# Engineering a nanobody against a DUF1952 domain-containing protein

The target was a DUF1952 domain-containing protein from Chloroflexota.

Target sequence: MFERIVRGIPLWLFREYIEQIGAEGKDDGWLHGEGWRARLTQIEDFEIGSLRVGQVRLEFEGEADSVAGAMAALEPKLMRGGG

Starting nanobody, numbered sequentially along the chain: QVQLQESGGGVVGPGGSLRLACAFSGRTSIGYIVAWFRQTPGEERDFVAAIDWPDGATSYGDFVEGRFTITRDNAKNTVNLQMNFLKPEDTADYYCAALSFFSNTNEFDYWGQGTQVTVSS

Modelled complex:
Amino acid sequence: MFERIVRGIPLWLFREYIEQIGAEGKDDGWLHGEGWRARLTQIEDFEIGSLRVGQVRLEFEGEADSVAGAMAALEPKLMRGGG
Amino acid sequence: QVQLQESGGGVVGPGGSLRLACAFSGRTSIGYIVAWFRQTPGEERDFVAAIDWPDGATSYGDFVEGRFTITRDNAKNTVNLQMNFLKPEDTADYYCAALSFFSNTNEFDYWGQGTQVTVSS
Repeated sequence: MFERIVRGIPLWLFREYIEQIGAEGKDDGWLHGEGWRARLTQIEDFEIGSLRVGQVRLEFEGEADSVAGAMAALEPKLMRGGG
Repeated sequence: QVQLQESGGGVVGPGGSLRLACAFSGRTSIGYIVAWFRQTPGEERDFVAAIDWPDGATSYGDFVEGRFTITRDNAKNTVNLQMNFLKPEDTADYYCAALSFFSNTNEFDYWGQGTQVTVSS
């Protein structure tokens, strides 16, 4: 299990990015790729002063090499999703 | 590993201006929510200003009253705080802090060492 908080990207776009790296949604609430699966959960916004930033919890499960490969493919998309 | 270093502090008269810079090294400031805080001895740290990523939305503490502006300079890899119409009450150590768009916690991960601002009456 590998878990992170991702900020500044809406859930629908985050899901699109995970699908672009090879995942497909299943009835179990997970997005499934080859050797891995990911789950996205909308959580409470990060707040400081009047600033509110959306947060999504990302959970990865699977074979270590497969998860590492999926993360490497996903990370550049997340850096560009807000801009 | 990200390191933050503040600069631009100093001594100024009431009504004066200073520009603080928070310089990133090791990584770019892109992908970080960046905030400025200030602290006087014996008091809690006060929120001054924040700028988000990716949209660049900003937030300010109530005491700022439109006098400060936070900006991100991608070319210089800094986050700057322009401070105008300074008052003696603004005298404090000013710290910048950064929170990655991609982390395990809601706490700021990286902090600078601080830069002193003194507004003498």

All structures and binding outcomes here were predicted by computation, and none was measured.

## CDR3 and the neighboring loops

The first mutant combined L99W and F108R in CDR3 and underperformed in silico. The binder's Leu99 had rested against target Arg7 and Phe46, and its Phe108 against target Phe46 and Ile48. The tryptophan reached Ile48 but left Arg7, the new arginine found no stable partner, and binder Thr105 and Asn106 lost their hydrogen bonds to Arg7. A charged side chain probably suited this nonpolar patch poorly, although either mutation could have been responsible. The starting design remained the template.

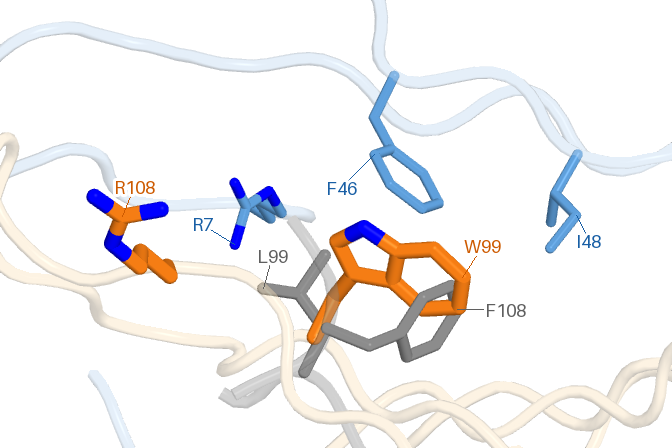
L99W and F108R beside target Arg7, Phe46 and Ile48, with old side chains in gray, new ones in orange and target residues in blue. In every panel, a dashed line is a polar contact in that particular model; the text goes by what most predictions agree on, which may be fewer bonds.

Pairing S59L in CDR2 with T105L in CDR3 was predicted to be very harmful. Binder Ser59 had hydrogen-bonded to the target's Ile48 backbone and to Ser50, while the backbone of binder Thr105 had bonded to target Arg7. Leucine has no hydroxyl to replace that of serine, which suggested one cause, but the mutant could not be placed reliably on the target.

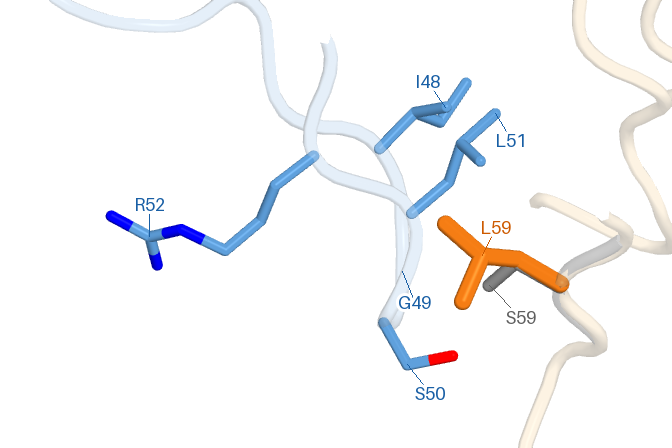
S59L, overlaid on the template's pose, near the target stretch from Ile48 to Arg52.

A mutant carrying A35Y in CDR1 and N104Q in CDR3 was far inferior by the score. In the template, Ala35 had only grazed target Ile48, and Asn104 had packed against and hydrogen-bonded to target Arg4. Both replacements were larger and might have crowded the interface, but the modelled complex was too uncertain to show their contacts.

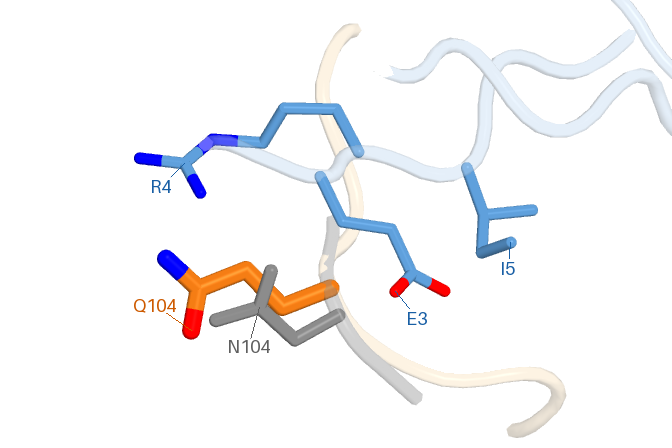
N104Q beside target Glu3, Arg4 and Ile5.

The CDR3 mutations F101N and N104T together outperformed the template in silico. The binder's Asn101 kept the main-chain hydrogen bond with target Arg7 and packed against that residue, whereas phenylalanine had lain against target Leu78 and Met79. Binder Thr104 still touched target Arg4, without the former hydrogen bond. These changes were mostly losses and did not readily explain the gain, nor could either mutation be credited alone. Both were carried forward in the new template.

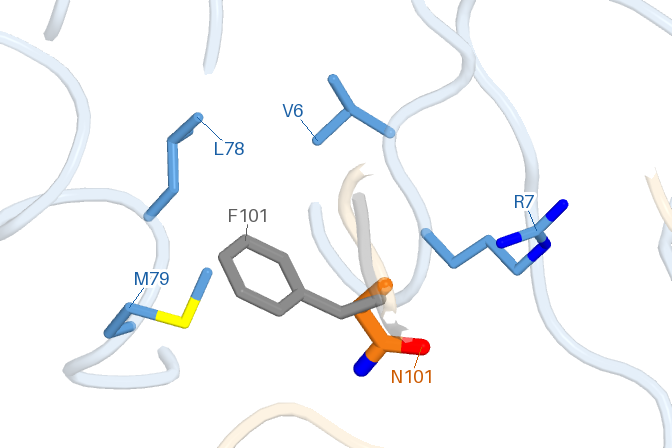
F101N among target Val6, Arg7, Leu78 and Met79.

## CDR1 and CDR2 against the target's nonpolar strands

The single CDR1 mutation I33V was computed to be unfavorable. Binder Ile33 had packed against target Phe46 and Val53, whereas valine only brushed those residues and Leu51. Valine is also branched and nonpolar but has one carbon fewer, so the position appeared to need the reach of isoleucine.

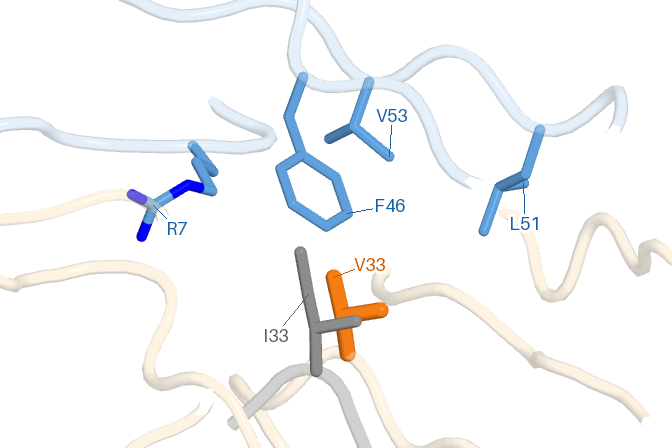
I33V near target Phe46, Leu51 and Val53.

Combining I30F in CDR1 with A50S in CDR2 gave a mutant that was inferior by the score. Before and after, binder position 30 made only glancing contact with target Met79, as did position 50 with target Ile48 and Leu51. A hydroxyl beside nonpolar side chains may have been costly, but the contacts offered no clear explanation.

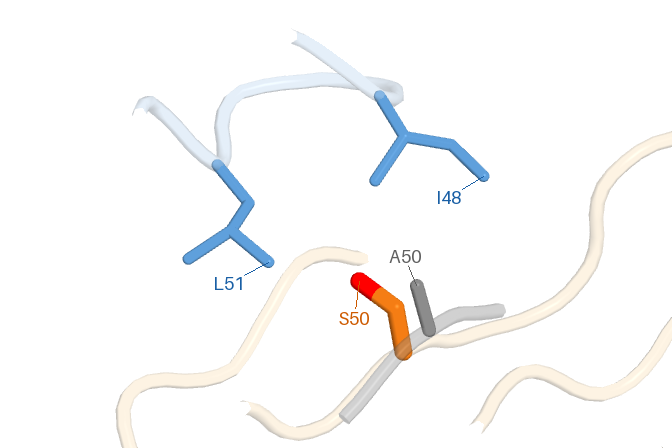
A50S beside target Ile48 and Leu51.

## CDR3 along the target's N-terminal strand

With P54S in CDR2 and S103V in CDR3, the nanobody underperformed by a wide margin in silico. Binder Ser103 had paired its backbone with target Ile5 and hydrogen-bonded to target Arg7. Valine kept the pairing and packed against Ile5 but, lacking a hydroxyl, lost the bond to Arg7. Serine at binder position 54 gave up proline's faint contacts with target Gly8 and Gly81. The missing hydroxyl, a more flexible CDR2 or both could have contributed.

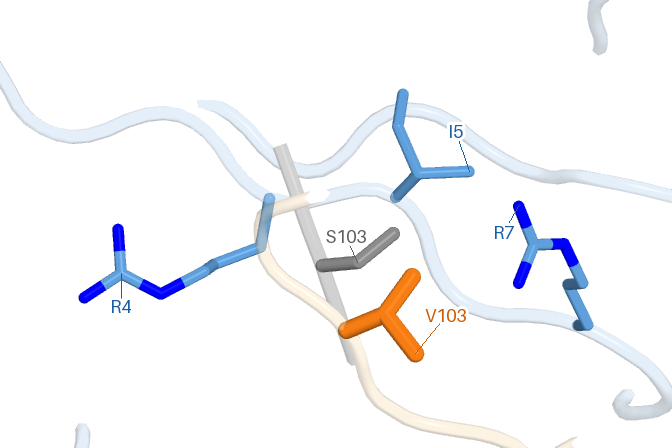
S103V alongside target Arg4, Ile5 and Arg7.

The pair N101D and S103G was predicted to be harmful. Both binder positions retained their main-chain hydrogen bonds, but aspartate packed against target Met79 instead of Arg7, and glycine lost serine's bond to Arg7. The added negative charge formed no salt bridge with that arginine. As in the preceding mutant, the Ser103 hydroxyl of the binder seemed useful, though its removal was not tested alone.

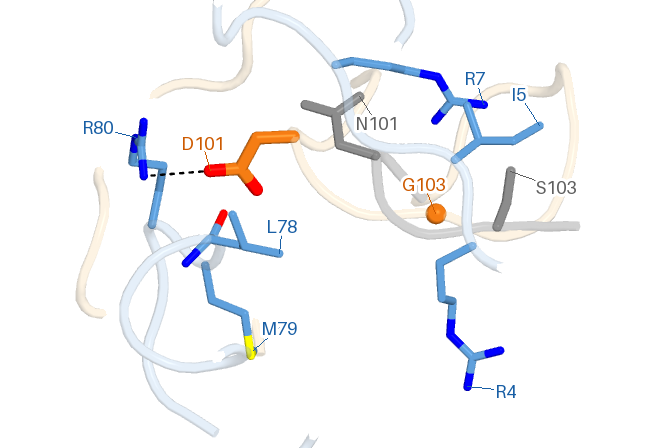
N101D and S103G near target Ile5, Arg7, Leu78 and Met79.

On its own, N101L was inferior to the template by the score. Leucine preserved the backbone bond and packing with target Arg7 and added contacts with target Leu78 and Met79. The extra nonpolar contact therefore brought no net benefit. This binder position seemed to prefer a small, neutral, polar side chain, for reasons the contacts did not reveal.

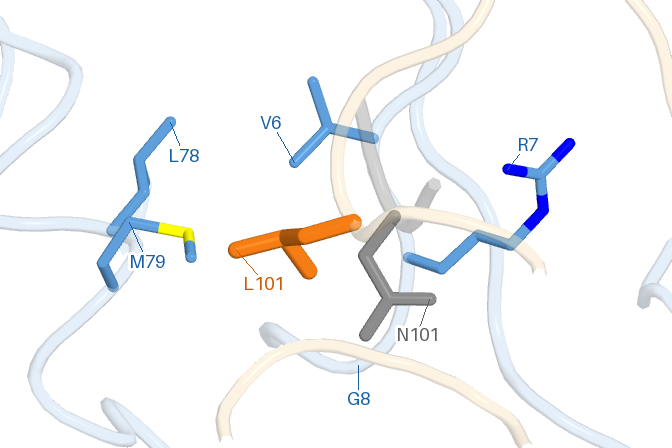
N101L among target Val6, Arg7, Gly8, Leu78 and Met79.

At the adjacent position, F102I was predicted to be helpful. Binder Phe102 had sat between target strand residues Arg4 and Val6 and helix residues Met71 and Leu78. Isoleucine lost contact with Val6, kept the others and added target Glu75 and Met79. The smaller, branched side chain may have fitted better against the helix, even though the backbone of binder Thr105 lost its bond to target Arg7. F102I joined the template.

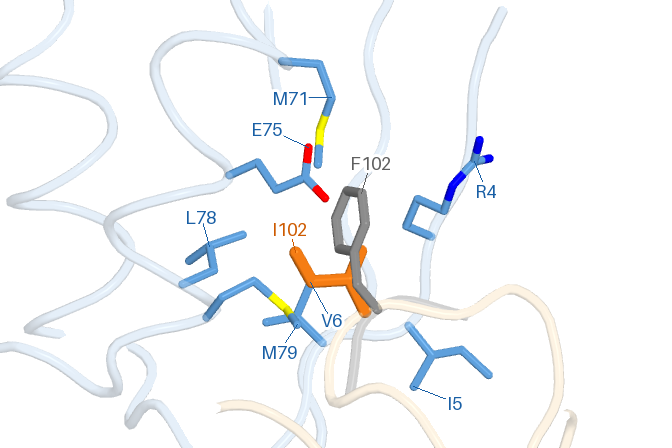
F102I with target Arg4, Val6, Met71, Glu75, Leu78 and Met79.

## CDR2 and the target's Gly49–Ser50 loop

The mutation A50W was computed to be strongly unfavorable. Where alanine had scarcely reached target Ile48 and Leu51, tryptophan pressed against both and also against Phe46 and Val53. Meanwhile, binder Asp52, Ser59 and Phe108 lost their packing with target Leu51, Ser50 and Phe46, respectively. The bulky ring probably made its contacts by displacing neighbors that already fitted well.

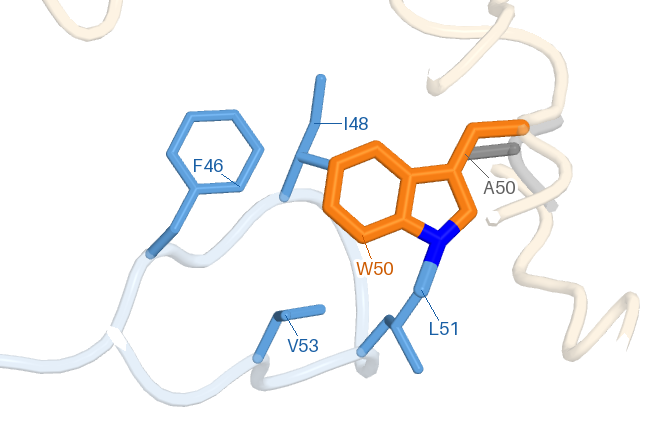
A50W beside target Phe46, Ile48, Leu51 and Val53.

Introduced together, S59N and N101L underperformed in silico. At binder position 59, asparagine kept hydrogen bonds to the target's Ile48 backbone and Ser50 side chain but lost those to the backbone of Ser50 and Leu51. Serine's shorter side chain may have matched this loop more closely. Binder Leu101 retained the contacts with target Arg7, but it had already been unfavorable alone, so the cost of S59N remained uncertain.

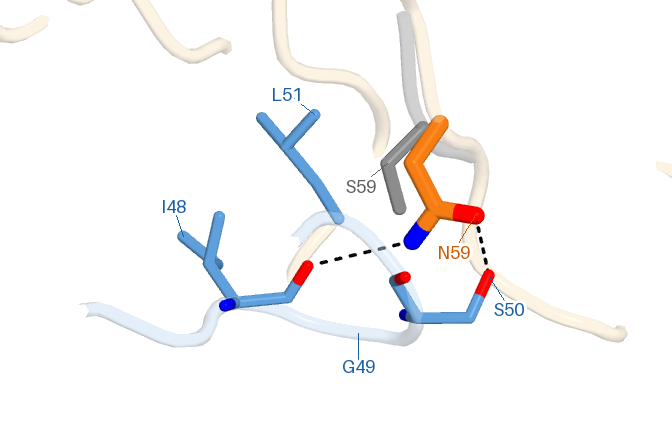
S59N next to target Ile48, Gly49, Ser50 and Leu51.

## The target's C-terminal tail and the wider interface

The mutant with G31D in CDR1 and T105N in CDR3 was superior by the score. Binder Gly31 had only skimmed target Met79. Aspartate instead packed against target Arg80, hydrogen-bonded to its backbone and formed a salt bridge with it, and binder Asp52 gained a salt bridge to the same arginine. In CDR3, Asn105 restored the backbone bond to target Arg7, and Asn101 gained a bond to the backbone of target Leu78. Charge complementarity was a plausible cause, although the mutations were not separated. Both entered the template.

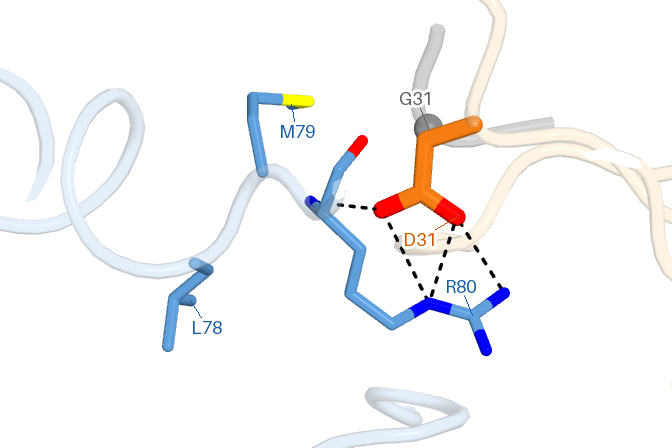
G31D near target Leu78, Met79 and Arg80.

In CDR2, I51T with S59R was predicted to be highly harmful. Threonine lost isoleucine's marginal contact with target Leu51. Binder Arg59 still lay against target Ser50 and Leu51 but no longer bonded to the Ile48 backbone. Farther away, the salt bridges to target Arg80 disappeared, suggesting that a local misfit had shifted other parts of the interface.

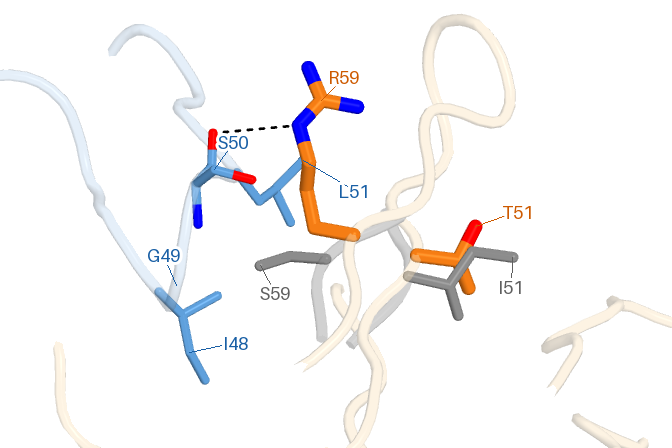
S59R and I51T beside target Ile48, Gly49, Ser50 and Leu51.

The CDR3 combination of L99F and I102Y proved far inferior by the score. Binder Phe99 kept contact with target Phe46 but exchanged Arg7 for Ile48, as tryptophan had earlier. Binder Tyr102 retained the contacts that isoleucine made in this template, with target Arg4, Val6, Met71 and Leu78, and added Glu75. However, binder Asp31 lost its hold on target Arg80. The larger aromatic side chains may have altered how the nanobody was seated.

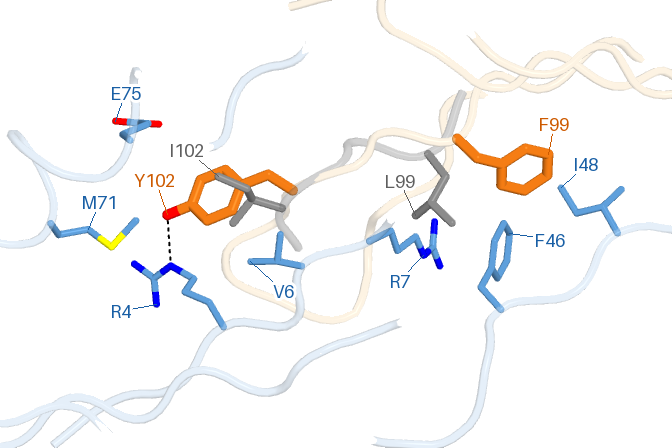
I102Y and L99F with target Arg4, Val6, Arg7, Phe46, Ile48, Met71 and Glu75.

Making N101E along with the reversion T104N was computed to be very unfavorable. Glutamate kept the main-chain pairing with target Arg7 and touched Met79, but lost the hydrogen bond to the Leu78 backbone. An asparagine amide can donate such a bond, whereas a carboxylate cannot. Binder Asn104 traded packing for a hydrogen bond with target Arg4, and the salt bridges to target Arg80 were again lost, which probably added to the cost.

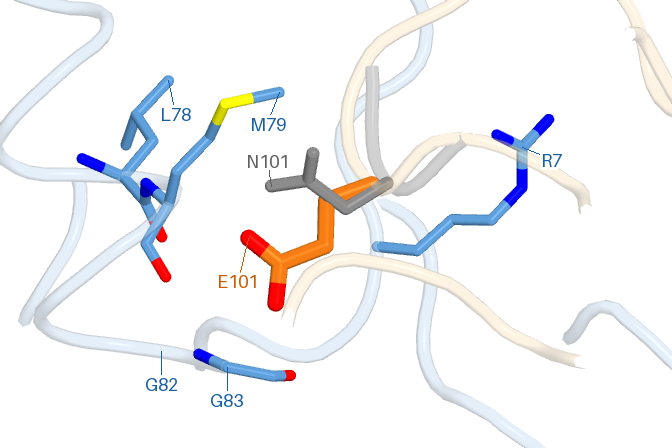
N101E near target Arg7, Leu78, Met79, Gly82 and Gly83.

A mutant bearing I33L in CDR1 and F108W in CDR3 underperformed in silico. Leucine held on to target Phe46 but lost Val53, while tryptophan covered target Phe46 and Ile48 as phenylalanine had. Binder Asp31 also lost its salt bridge to target Arg80. Taken with I33V, the result suggested that isoleucine's shape mattered, though the larger ring at binder position 108 could also have contributed.

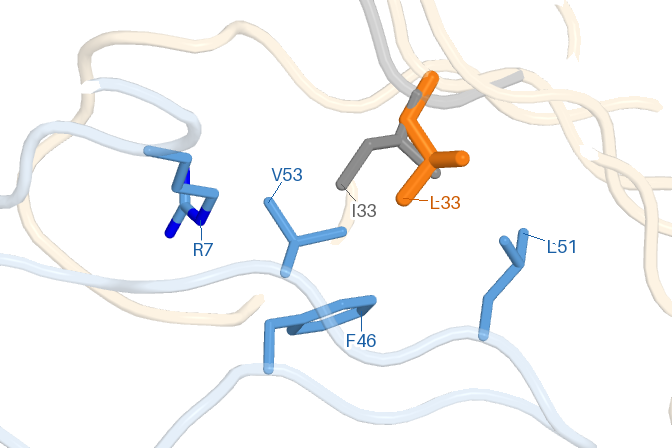
I33L beside target Arg7, Phe46, Leu51 and Val53.

## The interface as a whole

The best design carried G31D, F101N, F102I, N104T and T105N. It was far superior to the starting nanobody by the score, and its interface was predicted with confidence.

Final sequence: QVQLQESGGGVVGPGGSLRLACAFSGRTSIDYIVAWFRQTPGEERDFVAAIDWPDGATSYGDFVEGRFTITRDNAKNTVNLQMNFLKPEDTADYYCAALSNISTNNEFDYWGQGTQVTVSS

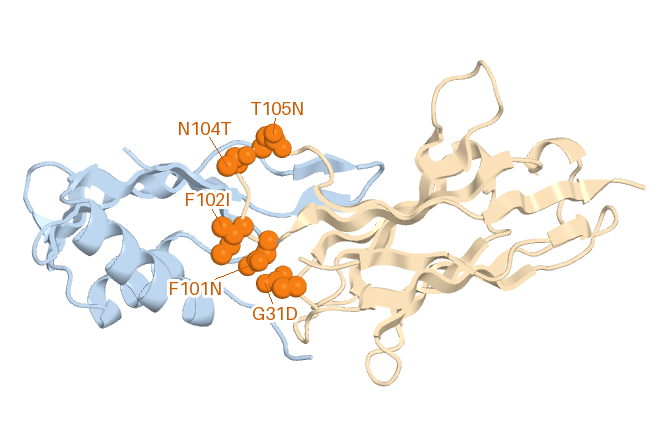
The final complex, with the target in pale blue, the binder in pale orange and side chains that differ from the start as orange spheres.

The predictions favored a binder whose CDR3 paired with the target's N-terminal strand, joining the backbones of binder positions 101 and 103 to target Arg7 and Ile5. Neutral polar side chains suited this region, with binder Asn101 bonding to the target's Leu78 backbone and binder Ser103 and Asn106 bonding to target Arg7. At binder position 102, between the target's strand and helix, isoleucine was preferred to phenylalanine.

Elsewhere, the favored design covered target Phe46, Ile48 and Val53 with the binder's nonpolar Ile33, Phe37, Phe47, Leu99 and Phe108. It offered the small hydroxyl of Ser59 to the target's Gly49–Ser50 loop, and the acidic Asp31 and Asp52 to target Arg80.

Single mutations argued against shortening binder Ile33, filling position 50 with a bulky ring or placing leucine at 101. Less directly, paired mutations argued against aromatic residues at 99, larger residues at 59, acids at 101, loss of the hydroxyl at 103 and arginine at 108. Added bulk was repeatedly predicted to be unfavorable even when it made new contacts.